# Mutations in a nanobody against an actinomycete oxidoreductase

The target was an NAD(P)-binding oxidoreductase from Actinomycetes, possibly a single domain of it. The site combined loops with neighbouring helix and strand residues.

Target sequence: MILAIRSMDAAKEAGVDRYVMVSYLRARAGHGVATDDPFYPYIESKKAADEHLRGSGLDYTILAPDVLSLDEPTGRIDRVIVPADRTTVPRADVAAVAAAVLTDPTTIGRTIGFRAGGTPIAEAIHG

Starting nanobody (VHH): EVQLVESGGGVVQPGGSLRLSCVASRIPPSRRVNAWYRQTPGNQRDWLATITGRGRTFYADSVKGRFTVSRDNAKNTVYLQMNSLRPEDTALYYCRDYTYDYWGQGTLVTVSS

Predicted complex (target, then binder):
């Protein structure tokens, strides 16, 4: 979180306009994680970074995968709003999504929630 | 409840112009990212243009040079200026707010030859 905010500030100082950030699907206002839960600082950190980026003026895309896995990439995801049960997505597919949003201007200003799924990445993120 | 209301649609001759408006209610007017889409019967909504929180604009190739998106924060309103209209621009036009993830109800544009 502190490092992410410093990176955003450095990008603004350098005149860089496009900013892609990997967050977490369940890091949202009202996430329901108890303050004494060991995961609470992580969730609040991601939530704070997301909020800072939205207010930054950068041409941002927030990637919000569910739980990262070391499974082989498939090149396919599903867009989701936070499902009740945790789901996974291969880390390599998250990297592929990051690359794809850089060339698709419809993704600017969006938070893209996703998990492993059946839709080709370029199609799932577009429009 | 948040609402986006489009207006300004109508019937126009080829080569004509229209200006669409999208008025937001119950949304703070700052740093929002807004977009315009259109839809023809039986097809998915097509992205046309985006205006970012800083006011940068991006356009689909099909409308670049003919359409201009702008925003007036004091009026909480996003505009789409459509020039050099063609029959294939006939569609239902929607505004969308990416920051709060809302759609308007749409305004119909008909370009008749």
């Amino acid at each position: 979180m502190i490092l992410a905010i410093r990176s955003m500030d450095a990008a603004k100082e350098a005149g860089v306009d496009r900013y892609v950030m990997v967050s977490y699907l369940r890091a949202r206002a009202g996430h329901g994680v108890a303050t004494d839960d060991p995961f609470y600082p992580y969730i609040e950190s991601k939530k704070a970074a997301d909020e800072h980026l939205r207010g930054s003026g950068l041409d941002y895309t927030i990637l919000a995968p569910d739980v990262l896995s070391l499974d082989e990439p498939t090149g396919r995801i599903d867009r989701v709003i936070v499902p009740a049960d945790r789901t996974t997505v291969p880390r390599a597919d998250v990297a592929a999504v990051a690359a794809a949003v850089l060339t698709d201007p419809t993704t600017i200003g969006r938070t893209i929630g996703f998990r492993a799924g059946g839709t080709p990445i370029a199609e799932a993120i577009h429009g | 409840e948040v609402q986006l209301v489009e207006s300004g649609g109508g019937v126009v001759q080829p080569g004509g112009s229209l200006r669409l408006s999208c008025v937001a209610s119950r949304i703070p007017p700052s740093r929002r990212v807004n977009a315009w889409y259109r839809q023809t019967p039986g097809n998915q909504r097509d992205w046309l243009a985006t205006i970012t929180g800083r006011g940068r604009t991006f356009y689909a190739d099909s409308v670049k040079g003919r359409f201009t998106v702008s925003r007036d924060n004091a009026k909480n309103t996003v505009y789409l200026q459509m020039n050099s209209l063609r029959p294939e621009d006939t569609a239902l036009y929607y505004c969308r707010d990416y920051t709060y993830d809302y759609w308007g109800q749409g305004t119909l544009v008909t370009v008749s030859s």

Binding was never measured, and all structures and outcomes here are computed predictions. Numbering is sequential along each chain and follows no antibody scheme.

In the starting model, the binder's CDR2 residues T52, R54 and R56 faced an acidic patch formed by target D17 and D59. Binder V33, W47, F58 and Y98 covered the target stretch from P105 to R110, and framework Y37 hydrogen-bonded to the backbone of target G127.

## Trial 1

R to Y at position 96 was predicted to bind worse. In CDR3, R96 had sat near the like charge of target R110, yet replacing it left no reliable binding pose. The contacts did not explain this.

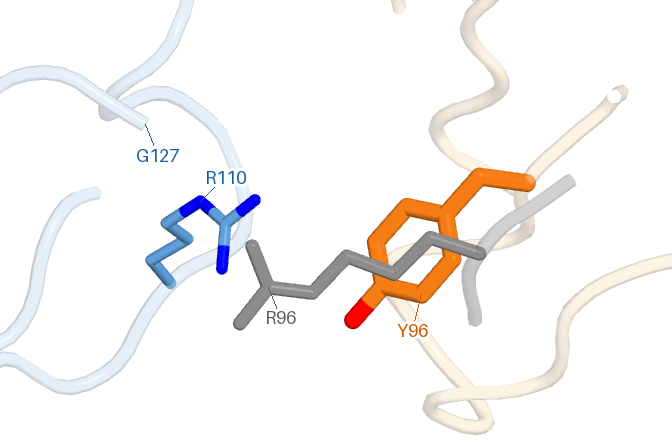
R to Y at position 96 near target R110 and G127, with the old side chain gray, the new one orange and target residues blue. Throughout, dashed lines are the polar contacts of just the one model drawn; the description keeps to bonds found in a majority of the models.

## Trial 2

With R to D at position 56, the modelled interface deteriorated. This CDR2 arginine had formed salt bridges with target D17 and D59. The variant could not be placed with confidence, plausibly because the acidic patch repelled aspartate.

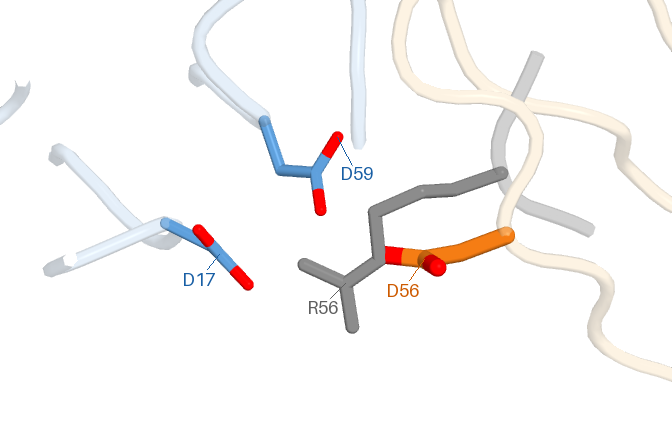
R to D at position 56, with target D17 and D59.

## Trial 3

R to G at position 56 with R to K at position 96 was predicted to bind worse, and its pose was uncertain. Lysine preserved the CDR3 charge, whereas glycine could not bridge to target D17 and D59. Neither mutation was isolated.

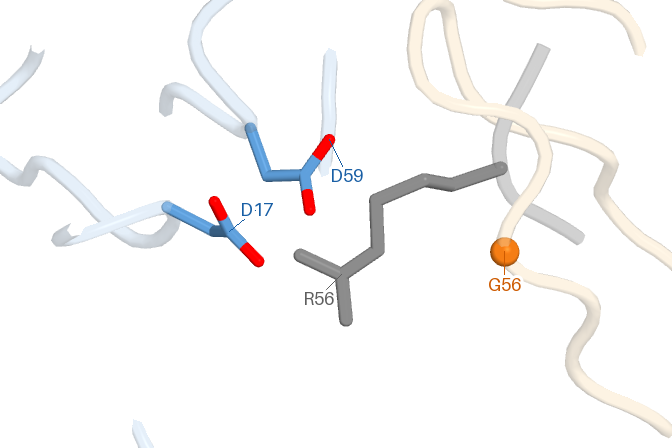
R to G at position 56, with target D17 and D59.

## Trial 4

After T to H at position 52, F to L at position 58 and R to G at position 96, the modelled interface deteriorated. In CDR2, T52 had hydrogen-bonded to target D59, and F58 had rested against target P105 and I108. No dependable pose emerged to show which change mattered.

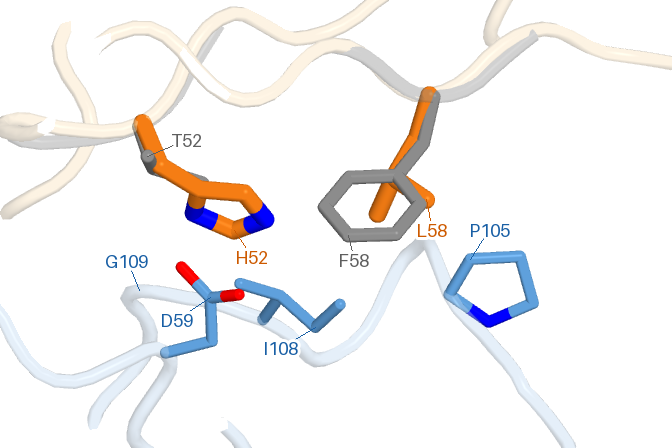
F to L at position 58 and T to H at position 52, laid onto the earlier pose, with target D59, P105 and I108.

## Trial 5

Combining R to G at position 31, R to N at position 56 and R to Y at position 96 gave a design predicted to bind far worse. In CDR1, R31 had hydrogen-bonded to the backbone of target G55. The variant, whose placement was unresolved, lacked that side chain and the arginine bridging target D17 and D59, and it repeated the unfavorable mutation of trial 1.

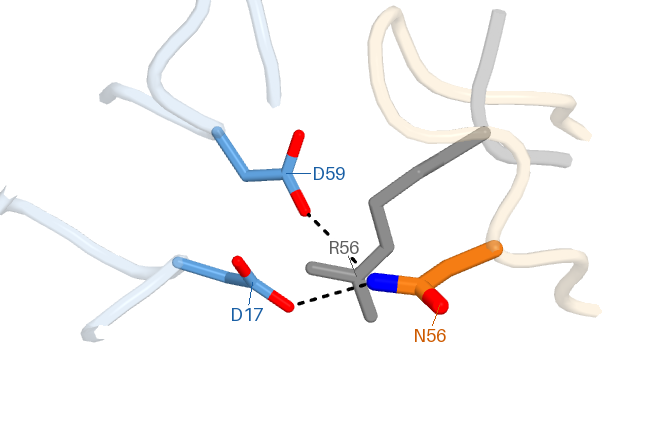
R to N at position 56, with target D17 and D59.

## Trial 6

V to T at position 33 left the modelled interface essentially unchanged and was not kept. Both CDR1 side chains lay against target G109, consistent with their similar size and branching.

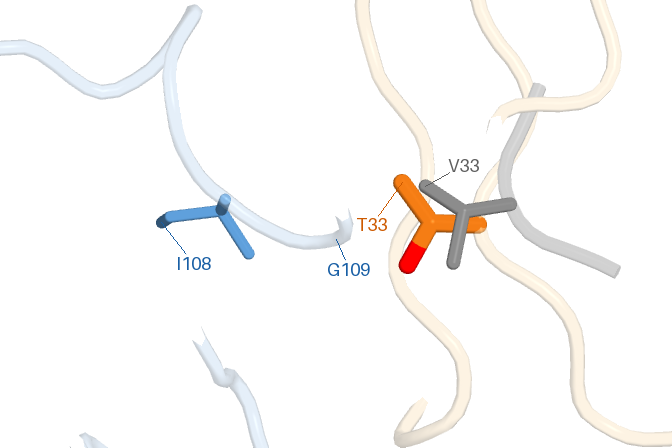
V to T at position 33, with target I108 and G109.

## Trial 7

T to N at position 50 with R to G at position 54 was predicted to bind about equally well and was not kept. Binder position 54 lost its salt bridge to target D17 and its hydrogen bond to the target G57 backbone. Also in CDR2, N50 hydrogen-bonded to the backbone of target P105, which T50 had only grazed. The gain may have offset the loss.

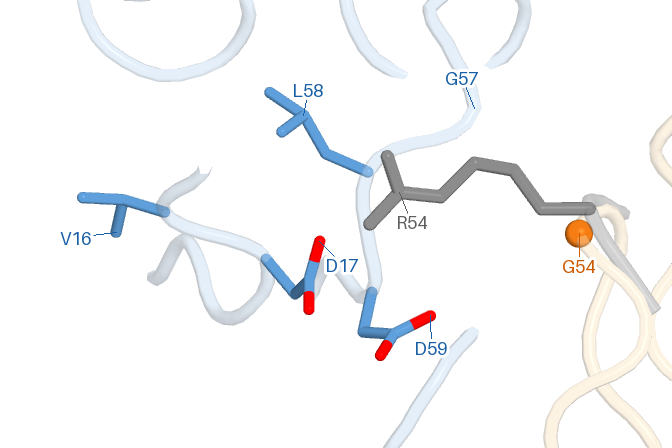
R to G at position 54, with target D17, G57 and D59.

## Trial 8

With R to N at position 54 and R to G at position 56, the modelled interface deteriorated. No pose was convincing, perhaps because neither arginine remained to pair with target D17 and D59.

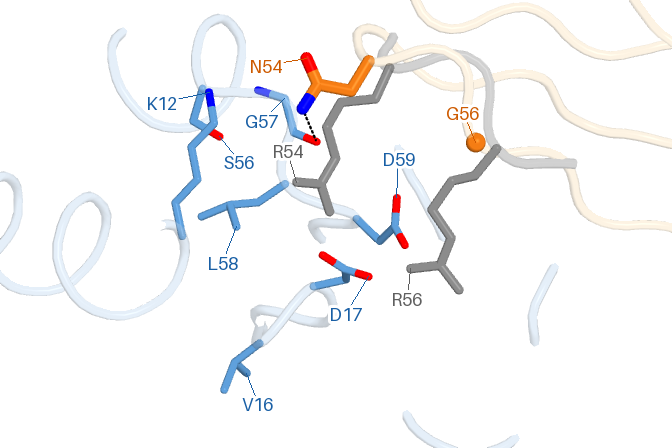
R to N at position 54 and R to G at position 56, with target D17, G57 and D59.

## Trial 9

T to M at position 50 made little difference to predicted binding and was not kept. The longer side chain merely brushed target P105, T106 and I108, while binder V33 lost contact with target G109.

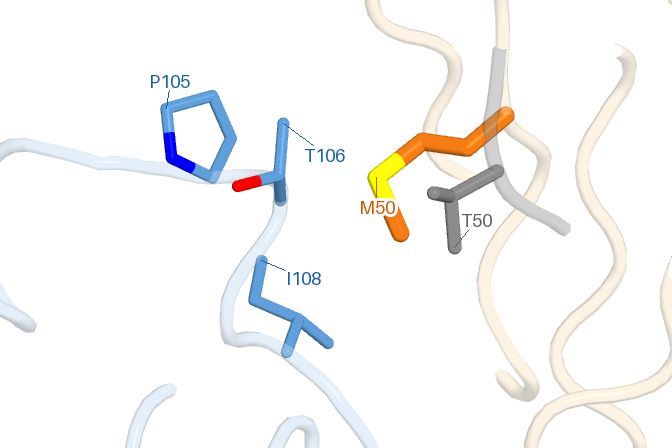
T to M at position 50, with target P105, T106 and I108.

## Trial 10

R to K at position 31, R to A at position 54 and R to L at position 56 were together predicted to bind far worse. The pose was unreliable. Alanine and leucine offered the target's acidic patch no polar partner, a plausible cause, although the lysine may have contributed.

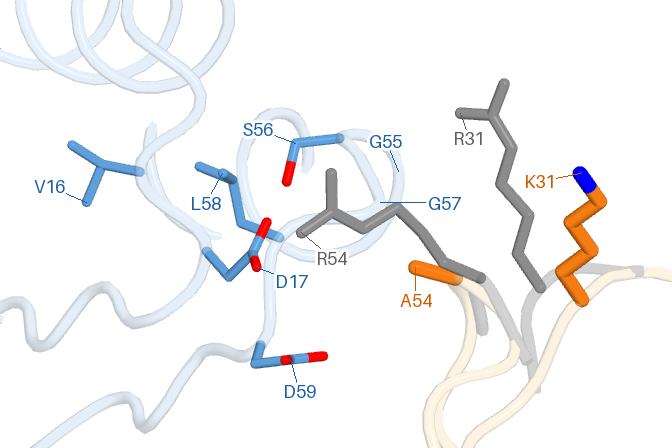
R to A at position 54 and R to K at position 31, laid onto the earlier pose, with target D17, G55 and G57.

## Trial 11

After V to W at position 33 and F to V at position 58, the modelled interface deteriorated sharply, leaving no clear pose. Tryptophan may have crowded target G109, and valine may have been too short to cover target P105 and I108.

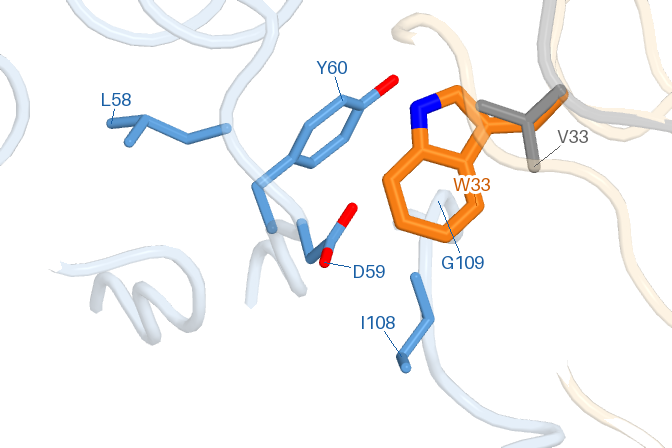
V to W at position 33, laid onto the earlier pose, with target Y60, I108 and G109.

## Trial 12

V to K at position 33 with F to N at position 58 was predicted to bind far worse, and the binder's placement was uncertain. Polar side chains replaced two hydrophobic ones, which probably suited target P105, I108 and G109 poorly.

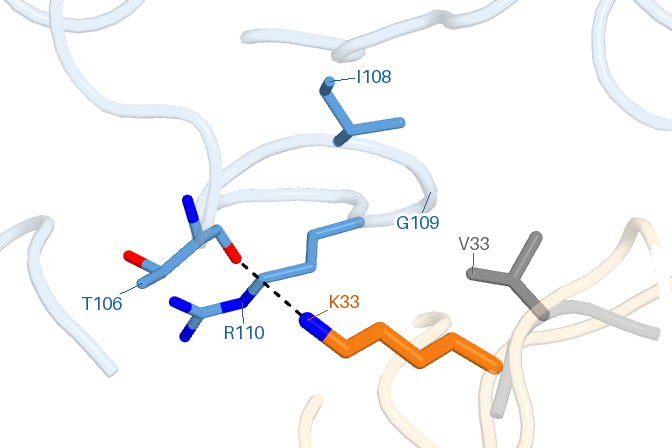
V to K at position 33, with target I108, G109 and R110.

## Trial 13

R to N at position 56 alone left predicted binding about level, so the starting nanobody remained the best design so far. A hydrogen bond to target D59 replaced the salt bridges, suggesting that a neutral polar partner could suffice. This mutation alone therefore did not account for trial 5.

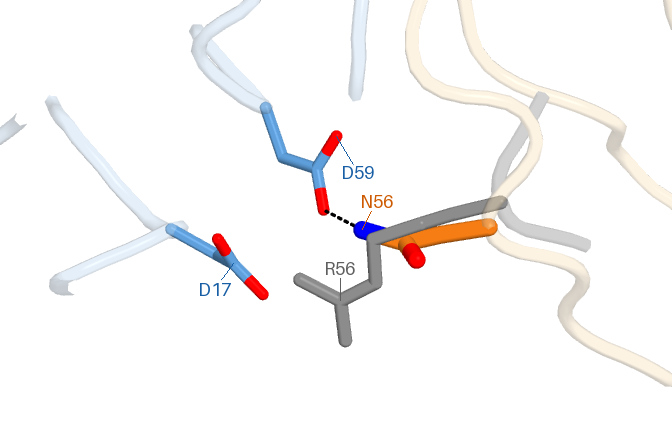
R to N at position 56, with target D17 and D59.

## Trial 14

With Y to N at position 98, the modelled interface improved greatly, and this became the best design so far. The CDR3 residue stayed against target G109 and R110, but its hydrogen bond moved from the backbone of target T106 to that of I108. Binder V33 gained contact with target I108, and binder R96 with target R110. The smaller side chain probably let the surfaces settle closer.

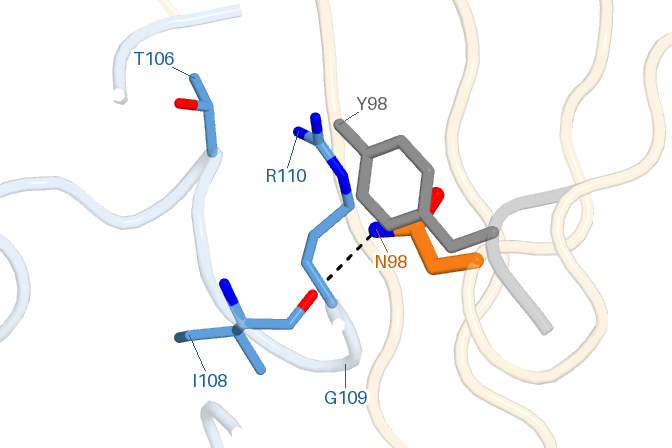
Y to N at position 98, with target T106, I108, G109 and R110.

## Trial 15

Adding R to P at position 31 and G to A at position 53 gave a design predicted to bind better, and both were carried forward. Binder R31 had by then rested on target G57, whereas proline touched both G55 and G57. In CDR2, the methyl group of A53 added a contact with target G57. Binder R56 lost its packing against target D17. Closer coverage of the target glycines may explain the gain, though neither mutation was tested alone.

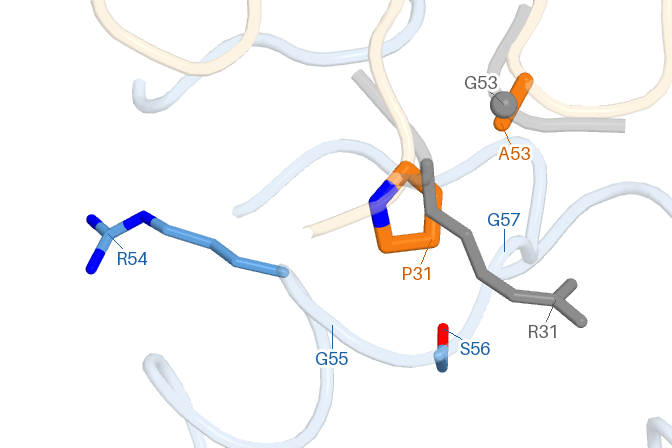
R to P at position 31 and G to A at position 53, with target G55, S56 and G57.

## Trial 16

P to K at position 29 left the modelled interface comparable to that of the best design so far and was not kept. Neither CDR1 residue made lasting contact with the target.

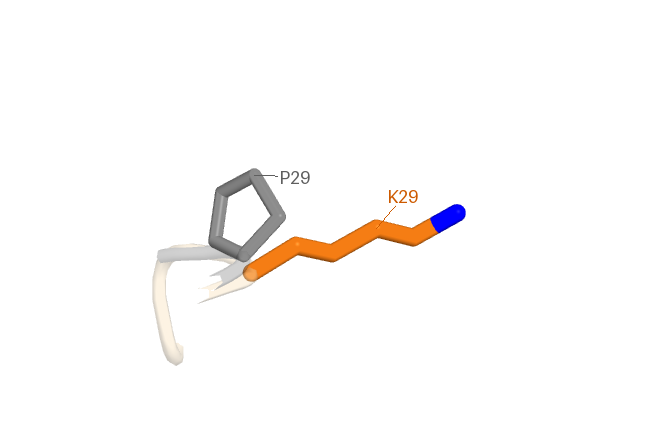
P to K at position 29, with no target residue close enough to draw.

## Trial 17

After P to R at position 31 and N to Q at position 98, the modelled interface deteriorated greatly. The restored arginine lay along target G55 to G57, near the like charge of target K12. Glutamine kept the hydrogen bond to target I108 but no longer touched G109. Binder R96 lost its packing with target R110, although binder R56 regained its own with target D17. Charge repulsion and the longer amide may both have contributed.

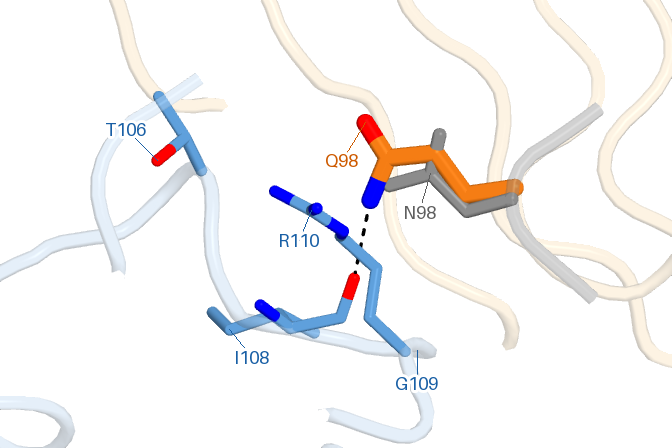
N to Q at position 98, with target I108, G109 and R110.

## Trial 18

T to D at position 52, R to K at position 54 and R to S at position 96 were together predicted to bind far worse. The binder adopted a different pose, in which these positions lost their contacts with target D17, G57 to D59, I108 and R110 and formed no steady new ones. Repulsion between binder D52 and target D59 was one possible cause.

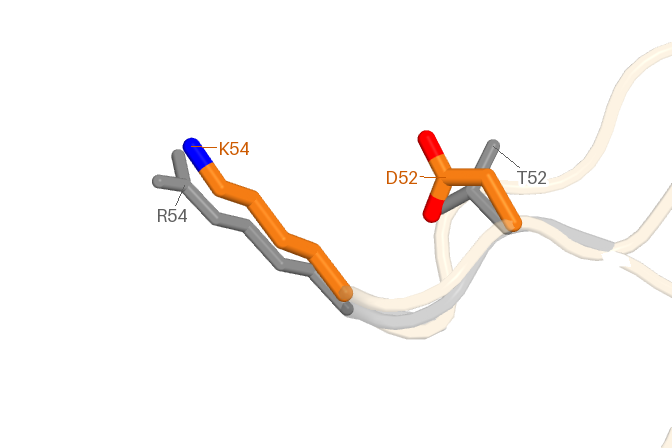
R to K at position 54 and T to D at position 52, with the old binder laid onto the new pose and no target residue close enough to draw.

## Trial 19

With P to S at position 28, P to K at position 29 and S to Y at position 30, the modelled interface improved, and all three were kept. None of these CDR1 positions had held a steady contact. Binder Y30 now lay against target E51 and R54, whose long side chains can support an aromatic ring, while binder P31 lost contact with target G57. Binder S28 and K29 remained off the interface. Tyrosine was a likely contributor, but removing two prolines may also have reshaped the loop.

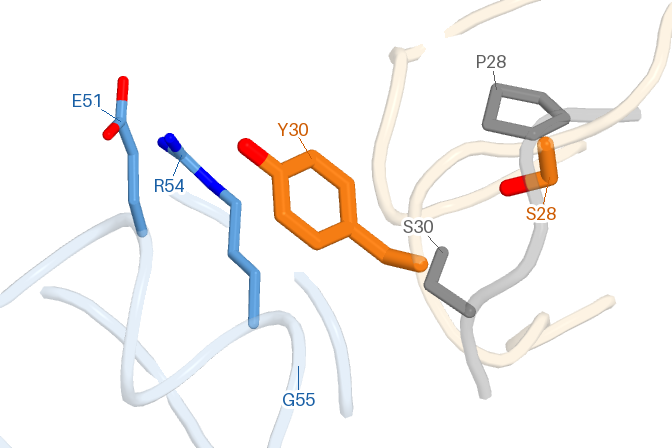
S to Y at position 30 and P to S at position 28, with target E51, R54 and G55.

## The final design

The design from trial 19 was the best overall and was predicted to bind far better than the start.

Final sequence: EVQLVESGGGVVQPGGSLRLSCVASRISKYPRVNAWYRQTPGNQRDWLATITARGRTFYADSVKGRFTVSRDNAKNTVYLQMNSLRPEDTALYYCRDNTYDYWGQGTLVTVSS

Its new residues were S28, K29, Y30, P31, A53 and N98. In its confidently modelled interface, binder T99 also hydrogen-bonded to target Y60 and, backbone to backbone, to target G109.

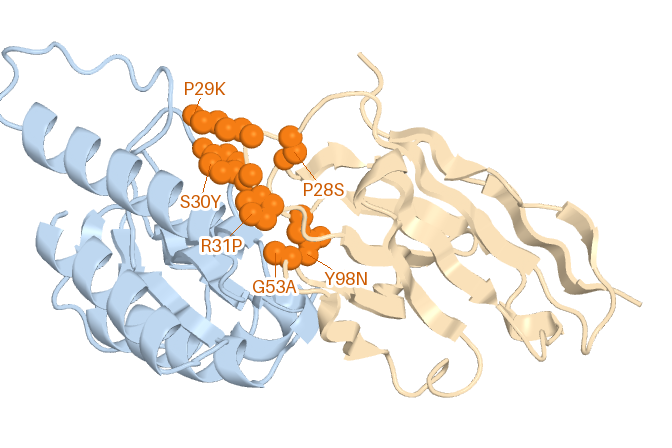
The final complex, with the target pale blue, the binder pale orange and side chains that differ from the start as orange spheres.

## What this target wants from a binder

Along target P105 to R110, the predictions favored a close fit: a short amide at binder position 98 to reach the backbone, a small branched residue at 33, and aromatic packing from W47 and F58. Around target G55 and G57, they favored the compact pair P31 and A53. Tyrosine at 30, introduced with S28 and K29, extended the interface along the target helix.

At target D17 and D59, they favored positive or hydrogen-bonding partners at binder positions 52, 54 and 56. Asparagine was tolerated at 56, as was glycine at 54 alongside N50.

The predictions argued against acidic residues facing that patch, removing both CDR2 arginines, and combining a large residue at 33 with loss of F58. Every variant lacking binder R96 also fared worse, although only tyrosine was tested alone, so a nearby like charge was not sufficient reason to replace it.